Scientist: The target is a phage protein, with this sequence: MITKESRFRVIGGETASFNIGDVIRPVKFINNKWMIGHNYRQSLPFNELEDGTYECVSDVSGKLLAKIERIK

The starting design is an antibody Fv: VH: QVQLVQSGAEVKKPGASVKVSCKASGYTFTDYNMNWVRQAPGQGLEWIGVINPEKDKTWLDQKFKDRVTITVDKSTSTAYMELSSLRSEDTAVYYCARSDKKYFLFDYWGQGTLVTVSS VL: EIVLTQSPATLSLSPGERATLSCRASESLGNYLYSGLNWFQQKPGQPPKLLIHAASTLASGVPSRFSGSGSGTDFTLTISSLEPEDFAVYFCQQRRGTLRTFGGGTKVEIK

The two are predicted to dock like this:
Amino acid sequence: MITKESRFRVIGGETASFNIGDVIRPVKFINNKWMIGHNYRQSLPFNELEDGTYECVSDVSGKLLAKIERIK
Amino acid sequence: QVQLVQSGAEVKKPGASVKVSCKASGYTFTDYNMNWVRQAPGQGLEWIGVINPEKDKTWLDQKFKDRVTITVDKSTSTAYMELSSLRSEDTAVYYCARSDKKYFLFDYWGQGTLVTVSS
Amino acid sequence: EIVLTQSPATLSLSPGERATLSCRASESLGNYLYSGLNWFQQKPGQPPKLLIHAASTLASGVPSRFSGSGSGTDFTLTISSLEPEDFAVYFCQQRRGTLRTFGGGTKVEIK
Repeated sequence: MITKESRFRVIGGETASFNIGDVIRPVKFINNKWMIGHNYRQSLPFNELEDGTYECVSDVSGKLLAKIERIK
Repeated sequence: QVQLVQSGAEVKKPGASVKVSCKASGYTFTDYNMNWVRQAPGQGLEWIGVINPEKDKTWLDQKFKDRVTITVDKSTSTAYMELSSLRSEDTAVYYCARSDKKYFLFDYWGQGTLVTVSS
Repeated sequence: EIVLTQSPATLSLSPGERATLSCRASESLGNYLYSGLNWFQQKPGQPPKLLIHAASTLASGVPSRFSGSGSGTDFTLTISSLEPEDFAVYFCQQRRGTLRTFGGGTKVEIK
């Protein structure tokens, strides 16, 4: 279950907001879904993948903004 | 050569369950995920769910989560999909389809299993 | 849920003609490997076969007469010159996370 205490490590993707190795967290809860990032303004939606990791993909470009793994 | 061979056609009455098998060969079973997709006669394709055999974890389309169980037997490299509480609108060809773990693309499909639900 | 709407439902053409099939998404998609639109071909009595992924990348072994284009919400599959084996049903498909949806299909039939 994902809560405000959950923690994730960035393991891939391209975004100015995150570097590989960053630890990010749920920061915004909208429409029964967490948004994840360093802070409220720099947060993204994310989806679980069938390899057990998660992806953040731009709705505009389709670009893989971040691939993340759960650590806590 | 990759091959997915499914169990034979089934005829069921409403309220029954059906379990379709998909035996994989020609690759390392746990290196790929297994999807189930159905197609009602003359209709389009409908994704049911996917299992990761390595993690033994499933993800289902919400419309099926209460009626579908997807499992694997790693010792026989076989995936299973069980659909319960059958209705006439469940009449369809059920396909298994393998997906890779890098891009999640459906590259090989089984031959399909016709499940007919008639009252 | 992302809805894919294909048009036309049926396309009646002769061998040698150009086929243009449309797929419109209810939300913006990409053409990157992880989130692009896919195209499948299905012949009667056969399972679907992957033709194109990431909107425009041909799958292995697919003839060059097939091409895909588009981004955002509007995508096109083009068959430059129809061969007899190309008369089939074509589906678009998208993935977001684990969830996949298919379009309703376009049947390409002989005139």

How does it sit?

Colleague: All structures and binding outcomes here are computer predictions, not measurements. H: and L: mark the antibody's heavy and light chains, each numbered sequentially; target residues have no prefix.

Both chains close around E50. It forms a salt bridge with L:R100, takes hydrogen bonds from H:N33 and H:S99, and lies against H:V50, H:W59 and H:F104. Nearby, H:K57, H:W59 and the L:T98 backbone hold E48, while L:R95 pairs with E55. CDR-L1 follows the target loop from V60 to L64.

Scientist: What happens in the first round, with L:G30D?

Colleague: Predicted affinity decreases sharply, and the starting design remains the parent. The glycine only grazes S61 and G62; with aspartate, the antibody cannot be placed reliably. The loop may need glycine's flexibility, or the new charge may repel D59.

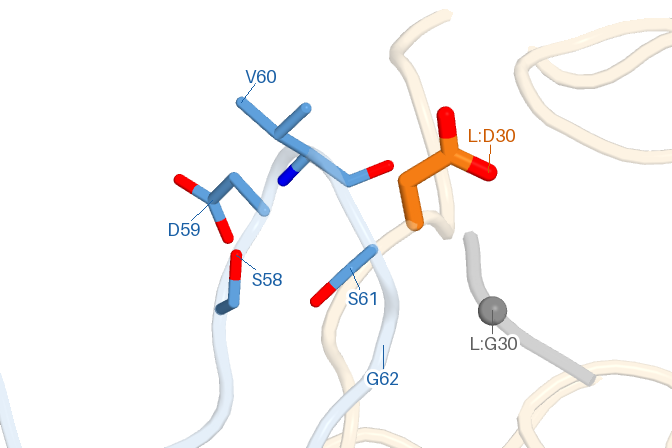
L:G30D laid onto the parent's pose near D59, S61 and G62, with the old side chain gray, the new one orange and target residues blue. Throughout, dashed lines are the polar contacts of just the one model drawn; only those that persist from model to model count as bonds in the text.

Scientist: And H:F104Y/L:T98Y?

Colleague: The pair is favored by the calculation and becomes the parent. H:Y104 still rests on L49 and E50 but leaves D51, which H:W59 now touches. L:Y98 keeps the backbone hydrogen bond to E48 and the contact with E50, while trading packing on L49 for E48. Neither replacement can be credited separately here.

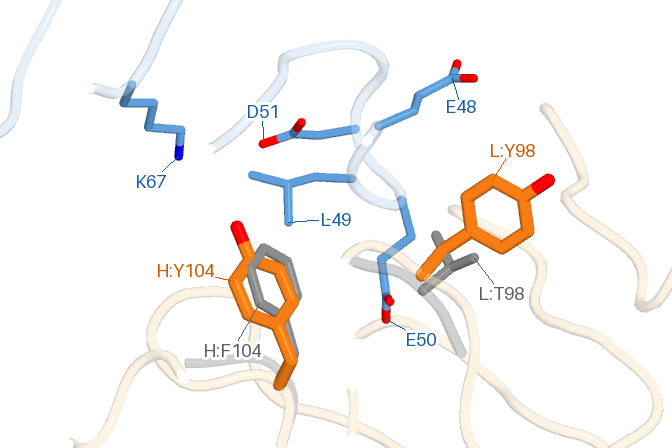
H:F104Y/L:T98Y with E48, L49, E50, D51 and K67.

Scientist: What about L:Y98E?

Colleague: It scores far below the parent and is dropped. The ring lay against E48 and E50, and glutamate yields no dependable pose, plausibly because it brings negative charge between those acids.

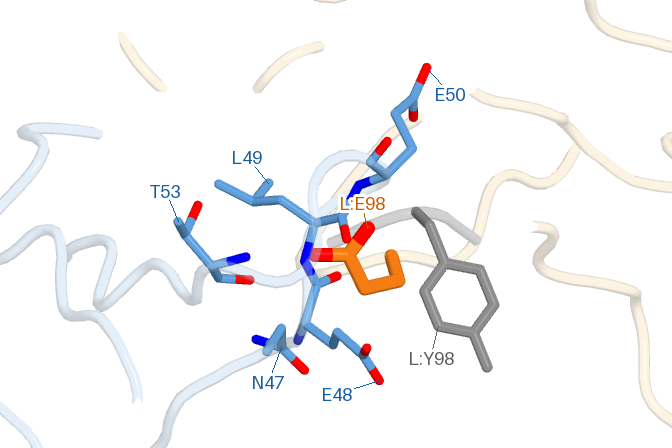
L:Y98E overlaid on the parent's pose near E48, L49 and E50.

Scientist: How does H:W59Y/L:G97H fare?

Colleague: It is a poorer predicted binder, so the parent stays. H:Y59 preserves the hydrogen bond to E48 and adds one to the L49 backbone, but loses D51. L:H97 retains its backbone bond to E55 and touches N47. Meanwhile, L:Y98 lets go of E48, and H:N33 loses its bond to E50. Either replacement could be responsible.

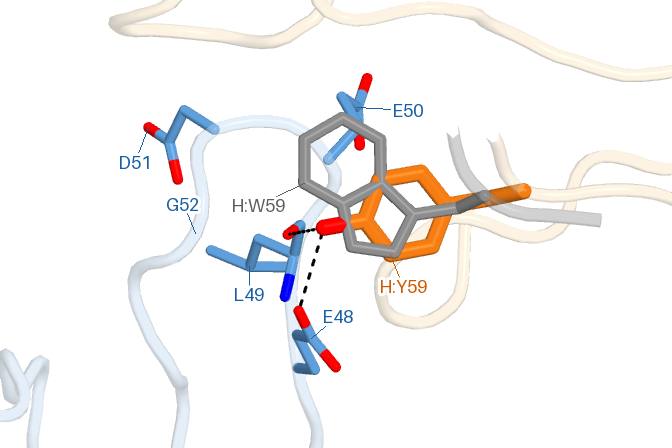
H:W59Y with E48, L49, E50 and D51.

Scientist: Back in CDR-L1, what does L:S28H do?

Colleague: Predicted affinity is about unchanged, and serine stays. It only brushes D59 and V60, whereas histidine hydrogen-bonds to the D59 backbone, with no evident benefit.

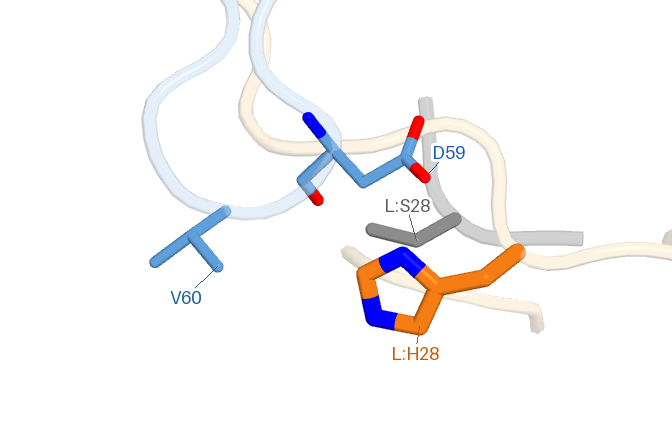
L:S28H beside D59 and V60.

Scientist: And L:S28R?

Colleague: Predicted affinity increases greatly, making this the new parent. Arginine lies against D59, which serine hardly reached. No salt bridge appears, but a long, positive side chain probably suits this acidic spot better than a mostly neutral histidine.

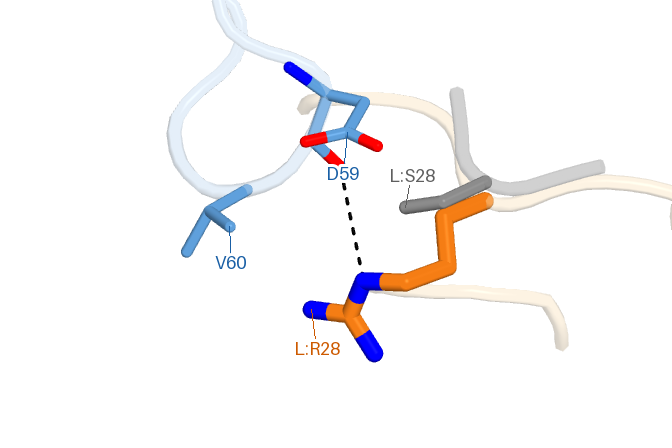
L:S28R beside D59 and V60.

Scientist: What comes of H:N35Y, in CDR-H1?

Colleague: The calculation disfavors it, so asparagine remains. That residue has no steady target contact. Tyrosine reaches E50 and hydrogen-bonds to it, but H:N33 and H:S99 lose their own bonds there. The newcomer seems to displace better-placed partners.

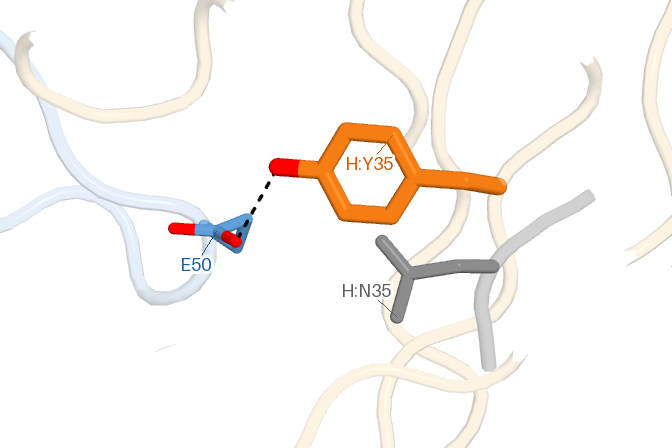
H:N35Y with E50.

Scientist: How about H:S99F, in CDR-H3?

Colleague: It is a far poorer predicted binder and is discarded. Serine's hydrogen bond to E50 gives way to nonpolar contact, and H:Y104 comes off L49 and E50. The ring probably crowds the pocket while depriving the carboxylate of a donor.

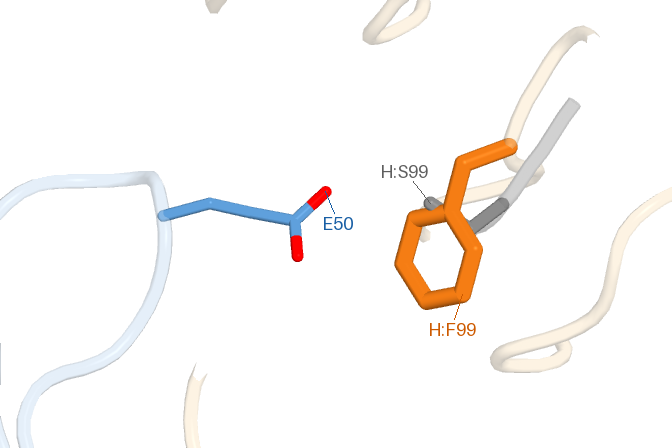
H:S99F with E50.

Scientist: What does the round with L:R100K show?

Colleague: It scores about level with the parent, which is retained. Lysine preserves the salt bridge to E50, although H:S99 loses its bond to that residue. Positive charge appears to be the main requirement here.

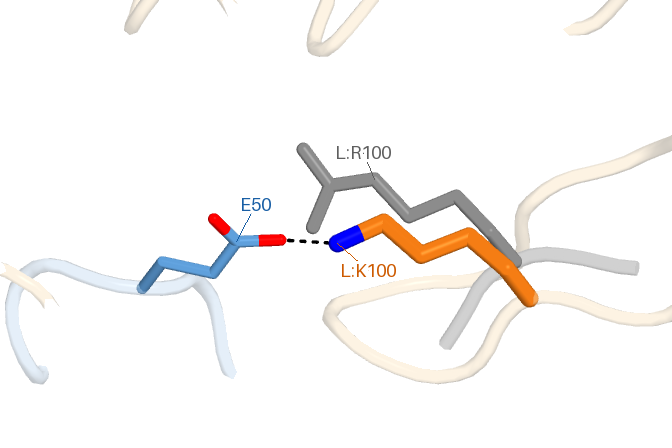
L:R100K with E50.

Scientist: And L:G97S/L:Y98R, in CDR-L3?

Colleague: The pair is strongly disfavored by the calculation and is not kept. Serine adds contact with N47 and a bond to the E48 backbone. Arginine covers E48 and E50 as tyrosine did, adding L49 and a salt bridge to E48. However, the hydrogen bonds from H:W59 to E48 and H:N33 to E50 disappear, which may outweigh those gains.

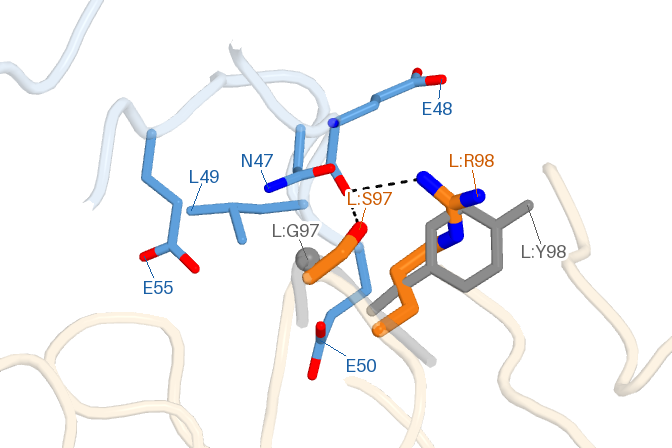
L:G97S/L:Y98R with N47, E48, L49, E50 and E55.

Scientist: What does H:F106L do?

Colleague: It gives a better predicted binder and becomes the parent. Neither side chain steadily touches the target, so contacts do not explain the gain. Leucine might let CDR-H3 settle differently, but that is conjecture.

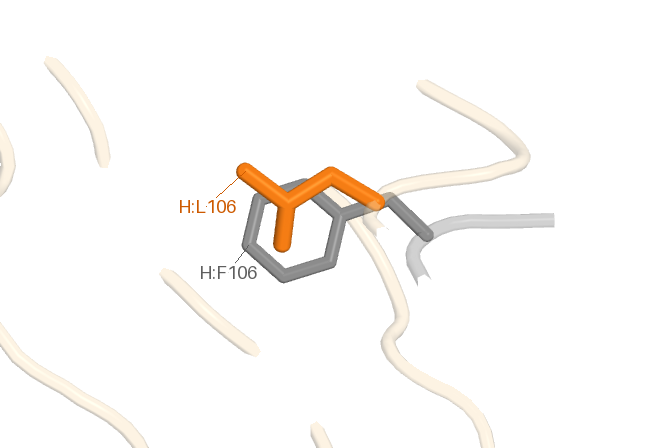
H:F106L, with no target residue close enough to be drawn.

Scientist: What about L:G97S alone?

Colleague: Predicted affinity decreases steeply, so glycine stays. Serine again reaches N47 and the E48 backbone, but the backbone bond to E55 is lost, along with H:N33's bond to E50 and L:R28's hold on D59. Every variant with a side chain here has fared worse, suggesting that the fit depends on glycine's small size or flexibility.

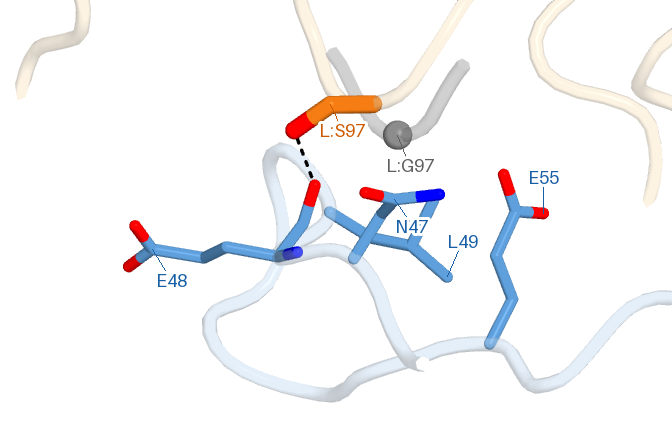
L:G97S with N47, E48, L49 and E55.

Scientist: And L:Y98S?

Colleague: That scores far below the parent and is set aside. The backbone bond to E48 and the contact with E50 survive, but packing against E48 goes, as do CDR-L1's backbone bonds to S61. The ring itself therefore seems to matter.

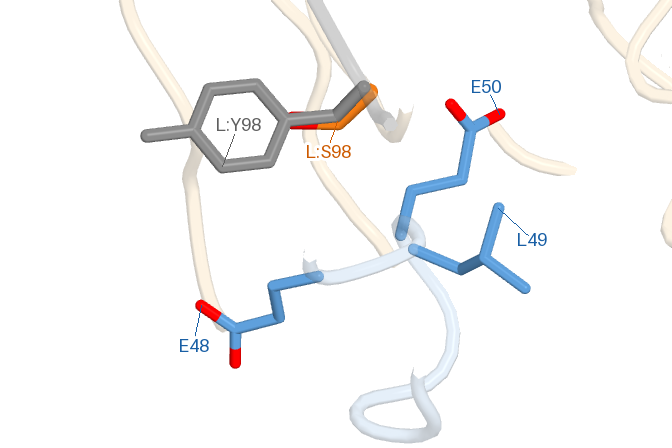
L:Y98S with E48, L49 and E50.

Scientist: How does L:Y34W compare?

Colleague: It is a poorer predicted binder, and tyrosine is kept. In the parent, tyrosine hydrogen-bonds to E55 and nestles against E55, V57 and L64. Tryptophan retains only L64, probably because it is bulkier and lacks the hydroxyl.

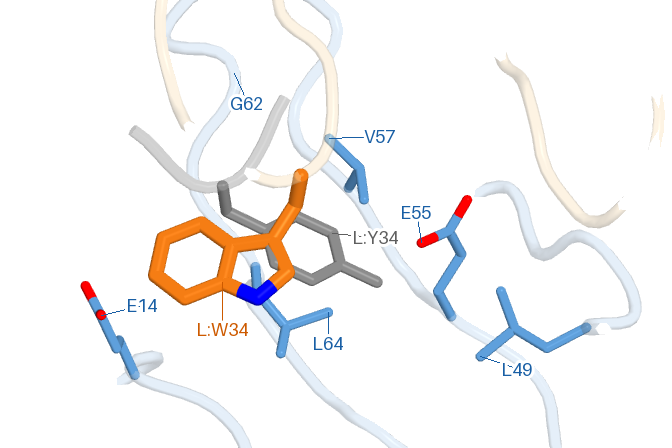
L:Y34W with E55, V57 and L64.

Scientist: What happens with L:R28A?

Colleague: Predicted affinity decreases, so arginine stays. In this parent it both lies against D59 and bonds to its backbone, while alanine scarcely reaches it. The backbone bonds to S61 and L:Y34's bond to E55 also vanish, suggesting that arginine helps seat the whole loop.

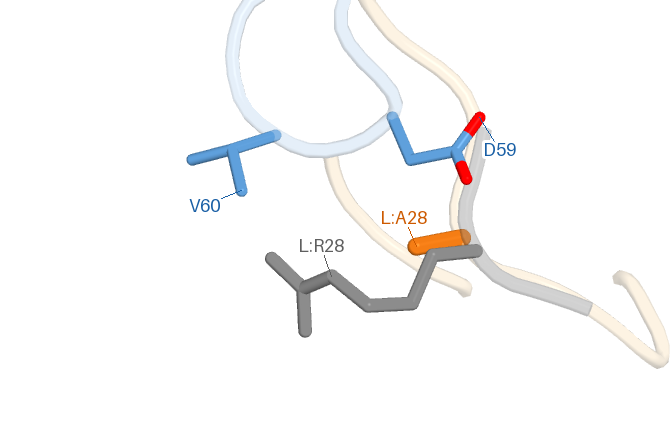
L:R28A beside D59 and V60.

Scientist: And L:R100E?

Colleague: The calculation heavily disfavors it, leaving the parent in place. An acid replaces E50's salt-bridge partner, and no trustworthy pose emerges. Since lysine was tolerated, charge reversal is the likely cause.

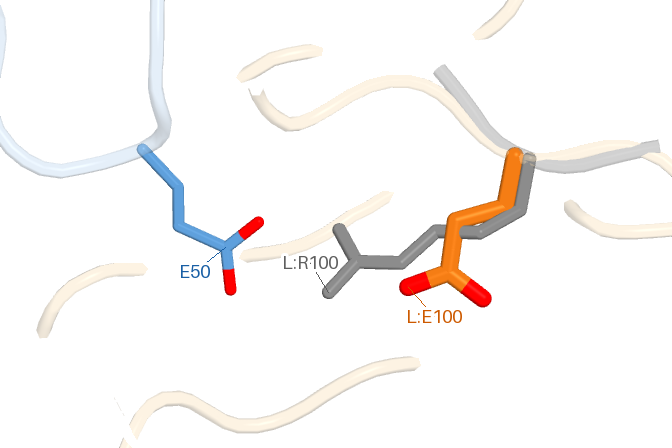
L:R100E superimposed on the parent's pose beside E50.

Scientist: What does H:W59M give?

Colleague: It scores below the parent and is dropped. Methionine touches E48, L49 and E50, but gives up tryptophan's hydrogen bond to E48 and its contact with D51. H:N33 also loses its bond to E50. The earlier tyrosine variant shared those last two losses, so the broad indole may fit this surface best.

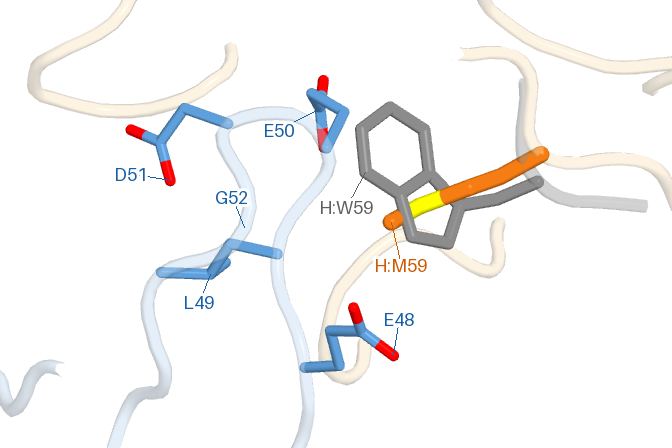
H:W59M with E48, L49, E50 and D51.

Scientist: How about L:R96H?

Colleague: Predicted affinity decreases greatly, and the parent stands. Arginine rests against N47; histidine does too and adds a hydrogen bond, so the contacts do not account for the drop. Losing positive charge near an acidic surface is one possible reason.

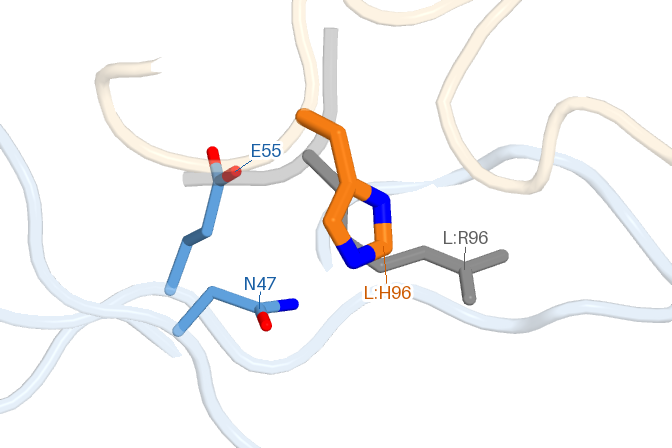
L:R96H with N47 and E55.

Scientist: Which design comes out best overall?

Colleague: The one carrying H:F104Y/H:F106L/L:S28R/L:T98Y, a far better predicted binder than the start, with a confidently modelled interface. Its sequence is: VH: QVQLVQSGAEVKKPGASVKVSCKASGYTFTDYNMNWVRQAPGQGLEWIGVINPEKDKTWLDQKFKDRVTITVDKSTSTAYMELSSLRSEDTAVYYCARSDKKYYLLDYWGQGTLVTVSS VL: EIVLTQSPATLSLSPGERATLSCRASERLGNYLYSGLNWFQQKPGQPPKLLIHAASTLASGVPSRFSGSGSGTDFTLTISSLEPEDFAVYFCQQRRGYLRTFGGGTKVEIK

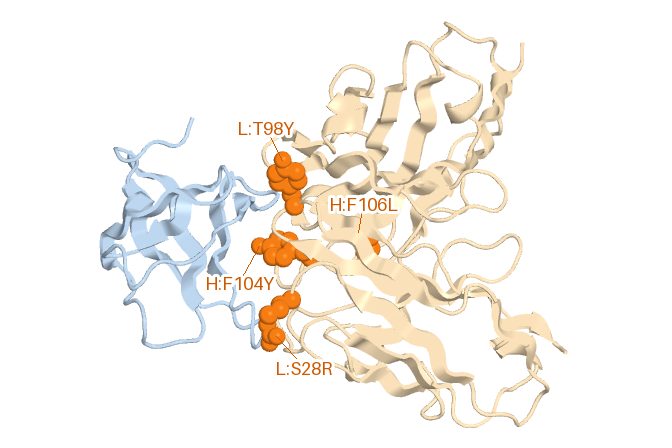
The whole final complex, with the target pale blue, the binder pale orange and side chains that differ from the start as orange spheres.

Scientist: So what does this target want from a binder?

Colleague: The predictions favor positive charge and well-placed aromatic rings against its acidic face. Around E50, that means arginine or lysine at L:100 and small hydrogen-bond donors, H:N33 and H:S99. H:W59, L:Y98 and H:Y104 cover the stretch from E48 to D51, although H:Y104 is never tested alone.

At E55, the favored arrangement has L:R95's salt bridge, L:Y34's hydroxyl and the backbone of L:G97. Arginine is preferred at L:28, against D59, and at L:96, beside N47. Away from the target, leucine scores above phenylalanine at H:106.

The calculation argues against acids at L:30, L:98 and L:100, bulky rings at H:35 and H:99, and a side chain at L:97. An added hydrogen bond is a poor guide to predicted affinity here, especially when existing bonds to E48, E50 or E55 are lost in exchange.